A tryptophan, set between a valine and a proline in a long loop, is the most distinctive residue of this site on a MoaD/ThiS family protein from a Chloroflexota bacterium. The binder is a nanobody of 124 residues, and both chains are numbered sequentially, with no antibody scheme.

Target sequence: MSISLHLYGTIAQHAGGKHIATLTIPLEGTTTVRELLARFSIPPEETGLVFINAVLHDLPGLHLSLDDPVHDGDHVGIFAADYVWPYQYRGGAPMSSKLAAYTQTHDYLRHRPREAQ

Starting nanobody: QVQLVESGGGLVQAGDSLRLACAASGITSNILIMGWFRQAPGKEREYIARIVTVDGRAYYADSVKGRYTISRDNAKNTAYLQMNSLKPEDTANYYCAALYLSLRSRRVQLNVYWGQGTQVTVSS

Folding the sequences together gives this model.
């Protein structure tokens, strides 16, 4: 069981890349985005956009995806928090259910969740 | 959707300081990152600094770390680049950029908007 992990920007240096690192990661049981980052000693605050199977799961500064699961055969793309050139997604992408719900009930640029709605 | 207007460039002496500003207008709530790049004649465009709008974290290229500070004024939707201890090798066109997220139905689109650039010239 494995995933394809793609790191973009300065965070690629944690995995031996300069600006890009592409890795095949063996899975052992349940694995989350947080656990993938931990394997490479990548602090979550250094990450921004997160894509799983071309679905957007996270935005810079939010860190909503950390507990999102990854499964056998997933394609996971993680961008450094300050990465400006996500050209591979210029045509657009769908959002995960969690991110979509967040953007409907919050200004996605805010740190503070709304009280009880 | 977003327009970027740069200001603050000019001619200065080595060792001087200069402050650049990048004012964003339009639908600015969807700007994820504001940043500065530079391009010297005959060279590729170089990243120098970025700020994440949601949490205010700043990031710097090694070439300018310790000499430049990026900041933002959320009320004015403006990013600033304070440049200290300027050197002749800092001479370049300085460009502001913004990573912008468009929300359409259940889809997002990511675009980069650029300013027109402002010249910084550092003489010895």
């Amino acid at each position: 069981m494995s995933i394809s992990l793609h790191l973009y920007g300065t965070i690629a240096q944690h995995a031996g890349g300069k600006h890009i690192a592409t890795l095949t990661i063996p899975l052992e049981g349940t694995t989350t985005v947080r656990e993938l980052l931990a394997r490479f000693s990548i602090p979550p605050e250094e990450t921004g956009l997160v894509f799983i199977n071309a679905v957007l799961h996270d935005l810079p500064g939010l860190h909503l995806s950390l507990d999102d699961p990854v499964h056998d055969g997933d394609h996971v793309g993680i961008f450094a928090a300050d990465y400006v050139w996500p050209y591979q997604y210029r045509g657009g992408a769908p959002m995960s259910s969690k991110l979509a719900a967040y953007t409907q009930t919050h200004d996605y640029l805010r740190h503070r969740p709304r009280e009880a709605q | 959707q977003v327009q970027l207007v740069e200001s603050g460039g000019g001619l200065v002496q080595a060792g001087d300081s200069l402050r650049l500003a990048c004012a964003a207008s339009g639908i600015t709530s969807n700007i994820l990152i504001m940043g500065w790049f530079r391009q010297a004649p005959g060279k590729e465009r170089e990243y120098i600094a970025r700020i994440v709008t949601v949490d205010g974290r700043a990031y710097y290229a090694d070439s300018v770390k310790g000499r430049y500070t990026i900041s933002r004024d959320n009320a004015k939707n403006t990013a600033y680049l304070q440049m200290n201890s300027l050197k002749p090798e800092d001479t370049a066109n300085y460009y502001c950029a913004a990573l912008y997220l468009s929300l359409r139905s259940r889809r997002v689109q990511l675009n980069v908007y650029w300013g027109q650039g402002t010249q910084v010239t550092v003489s010895s």

Nothing here is measured: the structures are computed, and every effect on binding reflects how a structure prediction model judges the interface.

At the start, the nanobody's CDR3 lies along the target loop running from Asp82 through Trp85 to Met95 and reaches the strand residues Leu49 and Leu56. CDR1 and CDR2 meet a second target loop around Pro60. Each candidate carries mutations in the nanobody and is compared with the incumbent, the best design so far.

The first candidate, Tyr59Arg with Val112Thr, leaves predicted affinity about where it was. In CDR2, Tyr59 rests against the target's Asp82, which the arginine only grazes. In CDR3, threonine exchanges the valine's nonpolar contact with target Val84 and Trp85 for a hydrogen bond to the Val84 backbone. The binder's Arg50 also loses its salt bridge to Asp82. Gains and losses may cancel, and the starting design stays the incumbent.

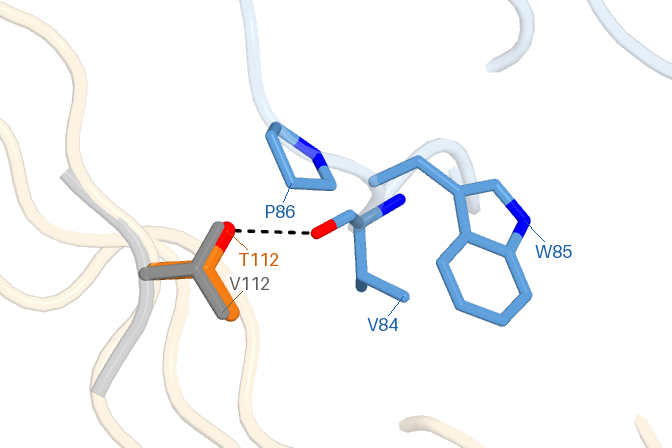
Val112Thr beside target Val84, Trp85 and Pro86, with the old side chain in gray, the new one in orange and target residues in blue. Here and below, any dashes link polar atoms that lie close in one sampled model; the text follows the consensus of the predictions, so the two can differ.

With Val54Leu, Arg106Lys, Val108Ala and Leu110Ser together, the nanobody is expected to be a stronger binder. The longer Leu54 in CDR2 keeps the target's Gly61 and reaches Tyr108 on a helix. In CDR3, Lys106 forms a backbone-to-backbone hydrogen bond with target Met95, and Ala108 retains a similar bond with Ala93 while letting go of Leu56. Ser110 gives up the leucine's contact with target Leu49 and Pro86. The nanobody also settles differently, bringing its Leu103 against target Thr103 and Leu109. No single mutation can take the credit, and all four pass into the new incumbent.

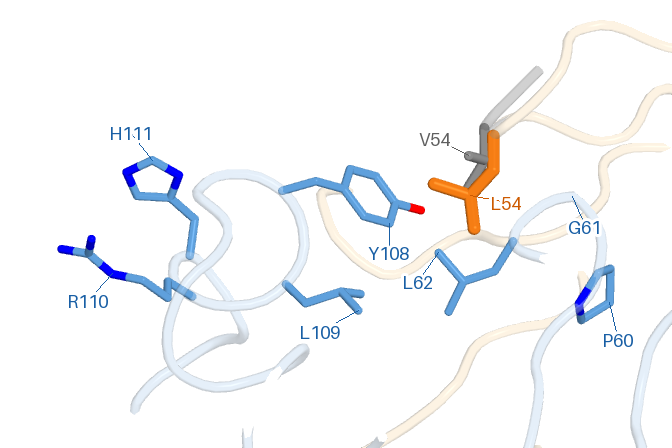
Val54Leu with target Pro60, Gly61, Leu62 and Tyr108.

Leu54Trp with Tyr59Asp lowers predicted affinity. The tryptophan meets the target's Pro60 in place of Gly61 and Tyr108, and neighbouring CDR2 residues lose their contacts, suggesting that the ring is too bulky here. Asp59 abandons the tyrosine's contact with target Ala81 and Asp82, possibly because the two aspartates repel. Neither mutation is kept.

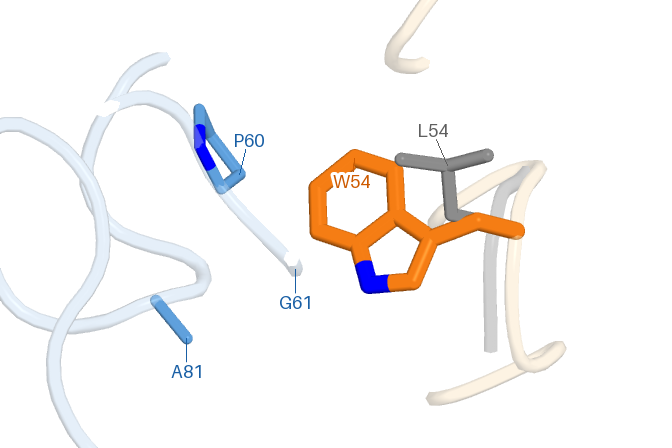
Leu54Trp near target Pro60, Gly61 and Ala81, with the old binder laid onto the new pose.

Asn30Gly with Ser110Tyr makes no real difference to predicted affinity. Position 30 in CDR1 only skims the target's Tyr108 and Leu109 with either residue. Tyr110 extends toward target Leu49, Phe51 and Leu56, beyond the serine's reach, but touches them only lightly. The incumbent stands.

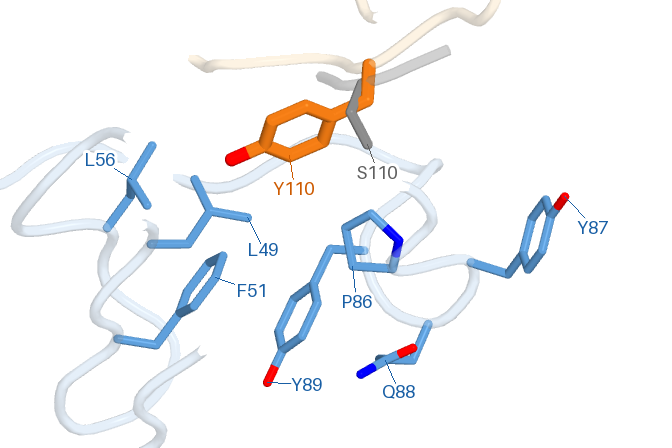
Ser110Tyr facing target Leu49, Phe51, Leu56 and Tyr89.

The candidate combining Leu32Phe and Leu103His is expected to be a much weaker binder. In the incumbent, Leu32 of CDR1 brushes the target's Leu59 and Pro60, while Leu103 of CDR3 sits against Met95, Thr103 and Leu109. A polar histidine may suit that largely nonpolar patch poorly, or phenylalanine may crowd the loop. The variant cannot be placed reliably on the target, so the cause stays open, and both mutations are dropped.

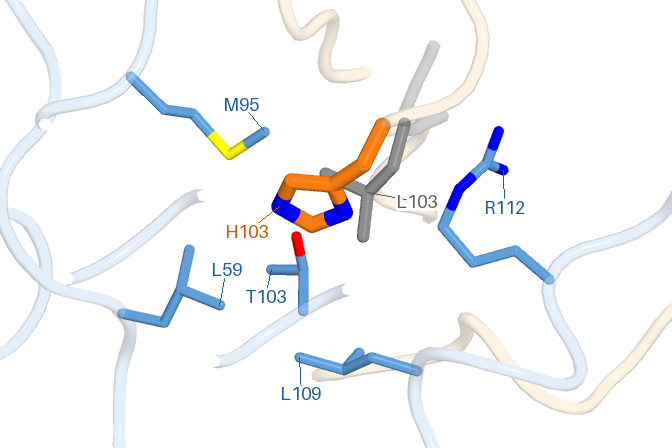
Leu103His near target Met95, Thr103 and Leu109, with the variant laid onto the earlier design's pose.

Predicted affinity rises with Arg57Tyr and Ser110Phe. Where serine made only glancing contact, Phe110 nestles among the target's Leu49, Phe51, Leu56 and Pro86. Tyr57 in CDR2 loses the arginine's contact with target Glu45 and finds no steady partner. Covering a hydrophobic patch looks the likelier source of the gain, though the mutations are not separated. Tyrosine fitted that patch more loosely, perhaps because its hydroxyl is awkward to bury. Both mutations join the incumbent.

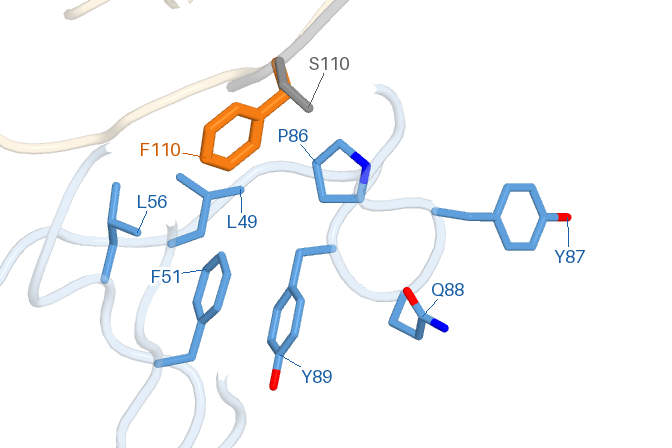
Ser110Phe with target Leu49, Phe51, Leu56 and Pro86.

Phe110Met, on its own, gives a weaker predicted binder. Methionine is also hydrophobic, yet it makes no lasting contact with the target strands that the phenylalanine covers. The patch seems to need a flat, rigid ring more than a flexible chain, and Phe110 stays.

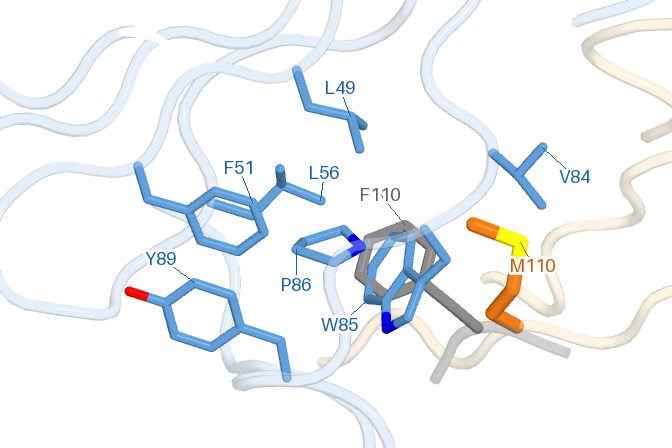
Phe110Met opposite target Leu49, Phe51 and Leu56.

After the single mutation Leu99Trp in CDR3, predicted affinity goes up. Leucine touches the target's Val84 and Pro86, whereas tryptophan touches Val84 and Trp85. The binder's Leu32, Leu101 and Phe110 also come into contact with Trp85, although a few contacts elsewhere lapse. The broad indole plausibly helps gather a hydrophobic cluster around the target's own tryptophan. This candidate becomes the incumbent.

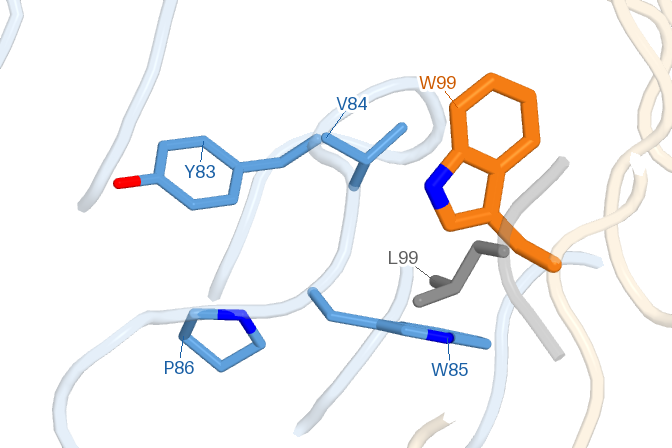
Leu99Trp beside target Val84, Trp85 and Pro86.

Asp55Asn with Trp99Tyr is expected to bind about as well as the incumbent. Asn55 in CDR2 lies against the target's Gly61 just as the aspartate does, and Tyr99 holds on to Val84 and Trp85. This suggests that the charge at 55 matters little and that another aromatic ring can serve at 99. The incumbent is unchanged.

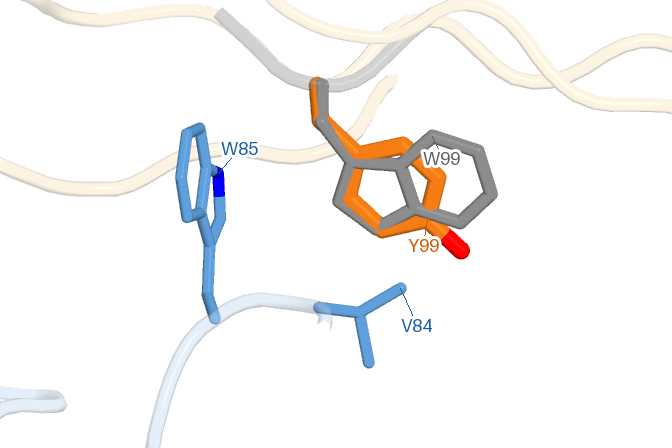
Trp99Tyr against target Val84 and Trp85.

Predicted affinity falls for Trp99Leu with Arg107Ser. The restored leucine returns to the target's Val84 and Pro86, and the binder's Leu32 and Leu101 part from Trp85. In CDR3, the short Ser107 loses the arginine's hydrogen bond to the backbone of target Gly91 and most of its contact with Ala93 and Pro94. Undoing the tryptophan could explain the decline by itself, so the serine's share is uncertain. Neither is carried forward.

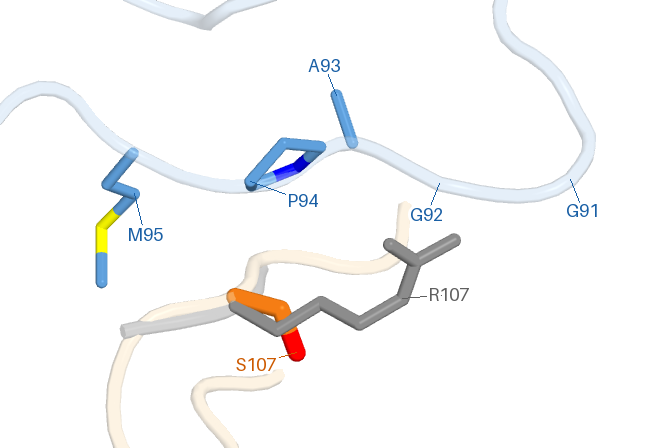
Arg107Ser along the target loop from Gly91 to Met95.

Gln109Asp alone sends predicted affinity sharply down. This CDR3 glutamine hydrogen-bonds to the backbone of the target's Arg90, while aspartate only brushes Gly91 and Gly92. The nanobody moves, and its Leu32 comes away from target Leu59 and Trp85. Aspartate is shorter and cannot donate a hydrogen bond from its side chain, so it probably fails to anchor the loop. An arginine on the target is evidently not reason enough to add an acid, and Gln109 is retained.

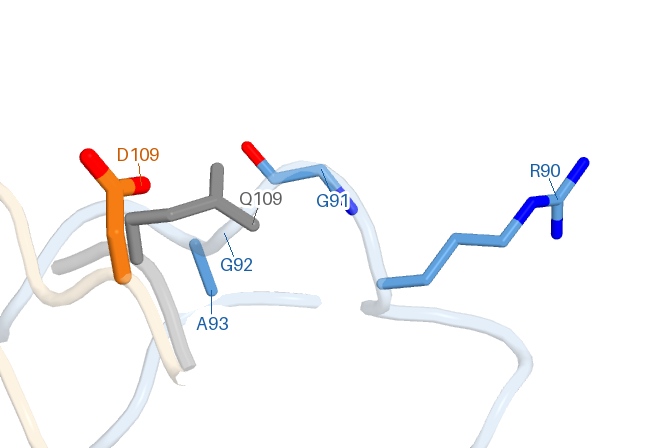
Gln109Asp next to target Arg90, Gly91 and Gly92.

A much weaker binder is expected from Leu32Gly with Leu54Phe. Glycine has no side chain to replace the leucine's contact with the target's Leu59 and Trp85. Phe54 keeps only Gly61, whereas Leu54 also reaches target Leu62, Tyr108 and Leu109. As with tryptophan at 54, a larger residue touches less of the target, although either mutation could drive the loss. Both leucines stay.

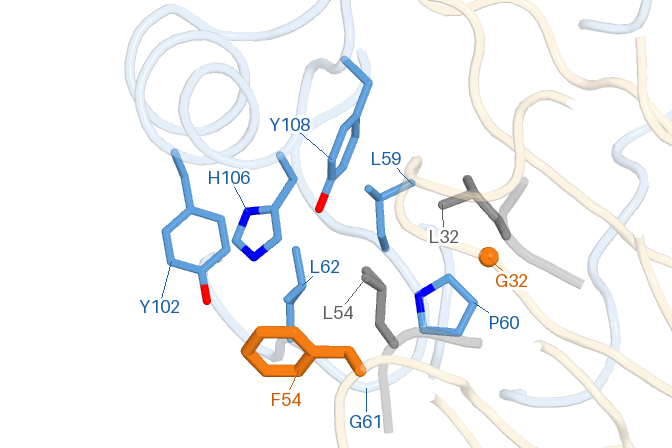
Leu54Phe and Leu32Gly around target Leu59, Pro60, Gly61, Leu62 and Tyr108.

Pairing Trp99Leu with Phe110Leu reduces predicted affinity. Leu99 keeps the target's Val84 but not Trp85. Leu110 keeps target Leu49 and Tyr89 and adds a backbone hydrogen bond to the latter, but loses Phe51, Leu56, Trp85 and Gly92. The nanobody repositions and picks up other contacts with Trp85, which apparently do not make up for the two rings. Again the mutation at 99 may be enough to explain the result, and the incumbent remains.

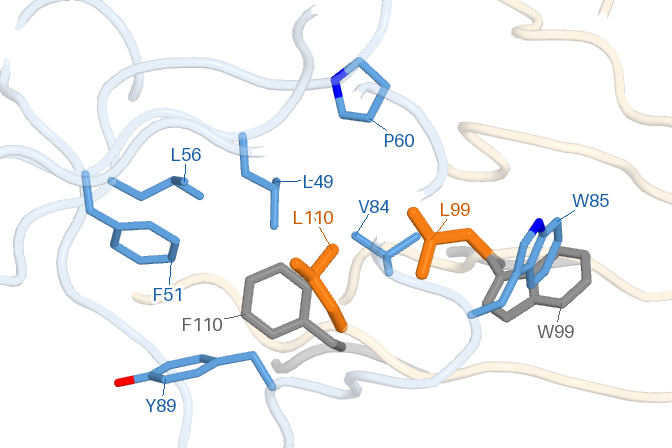
Phe110Leu and Trp99Leu with target Leu49, Phe51, Leu56, Val84 and Trp85.

For Leu101Gln with Ser105Gly, both in CDR3, the drop in predicted affinity is large. Leu101 lies against the target's Leu59 and Trp85, while Ser105 scarcely reaches Met95. A polar amide might disrupt the hydrophobic cluster, and glycine might loosen the binder's loop. No trustworthy complex emerges to distinguish these possibilities, and the pair is discarded.

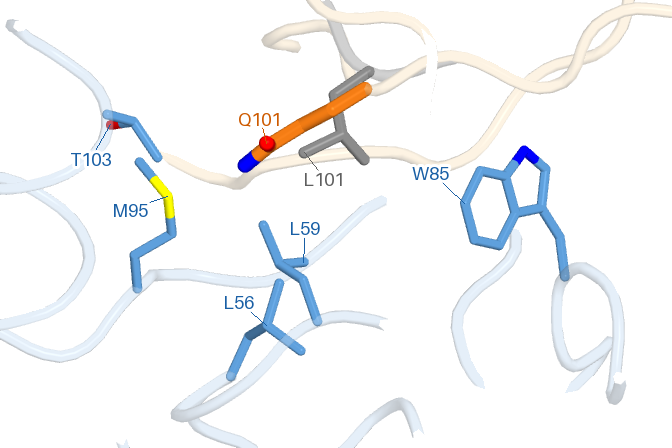
Leu101Gln near target Leu56, Leu59 and Trp85, with the variant laid onto the earlier design's pose.

Gln109Ser is expected to be a weaker binder. Like aspartate, serine misses the hydrogen bond to the target's Arg90 backbone and only skims Gly91 and Gly92. The binder's Leu32, Trp99 and Leu101 all lose Trp85 as well. Since a neutral replacement also costs predicted affinity, the glutamine's reach appears to matter, and it stays.

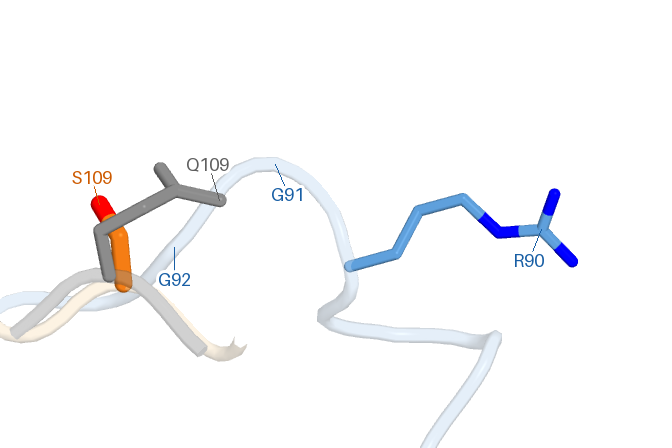
Gln109Ser beside target Arg90, Gly91 and Gly92.

With Ile33Val and Arg50Asn, predicted affinity rises. In CDR1, Ile33 has only faint contacts, whereas the smaller valine fits against the target's Pro60, Val84 and Trp85. In CDR2, Asn50 gives up the arginine's hydrogen bond to the backbone of target Asp82 and meets Trp85 instead. The nanobody reseats itself, with its Val112 joining Trp85 as Leu32 and Leu101 leave, and its Tyr57 reaching target Glu46. The smaller side chains may make room for the target's indole, though their roles cannot be separated. Both are kept.

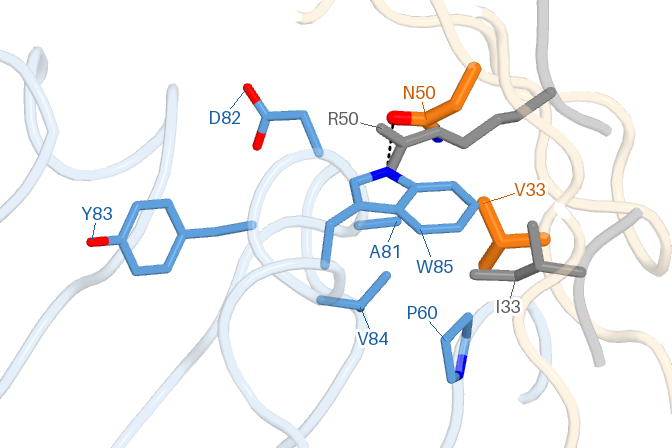
Ile33Val and Arg50Asn around target Pro60, Asp82, Val84 and Trp85.

That candidate is the best design overall, with a confidently modelled interface, and it is expected to be a far stronger binder than the start. Relative to the starting sequence it carries Ile33Val, Arg50Asn, Val54Leu, Arg57Tyr, Leu99Trp, Arg106Lys, Val108Ala and Leu110Phe.

Final nanobody: QVQLVESGGGLVQAGDSLRLACAASGITSNILVMGWFRQAPGKEREYIANIVTLDGYAYYADSVKGRYTISRDNAKNTAYLQMNSLKPEDTANYYCAAWYLSLRSKRAQFNVYWGQGTQVTVSS

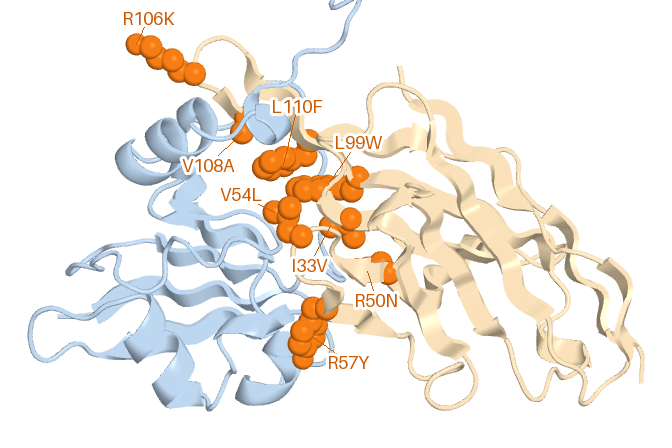
The final complex, with the target in pale blue, the binder in pale orange and side chains that differ from the start as orange spheres.

Against this target, the predictions favor a mostly hydrophobic enclosure for Trp85. The binder supplies it with an aromatic residue at 99, the compact pair Val33 and Asn50, and support from Phe37, Tyr47, Ala97 and Val112. The target's Leu49, Phe51 and Leu56 are best covered by phenylalanine at binder position 110. Along the target backbone from Arg90 to Ala93, the favored design makes hydrogen bonds through Gln109, Arg107 and the main chain of Ala108, with the clearest evidence for the glutamine. Leucines at binder positions 32, 54, 101 and 103 cover the target's loop around Pro60 and the patch formed by Met95, Thr103, Tyr108 and Leu109.

The predictions argue against short side chains at binder position 109, especially aspartate, and against leucine at 99 or methionine at 110. With less certainty, since these mutations come only in pairs, they also disfavor large rings at 54, glycine or phenylalanine at 32, and polar residues at 101 or 103.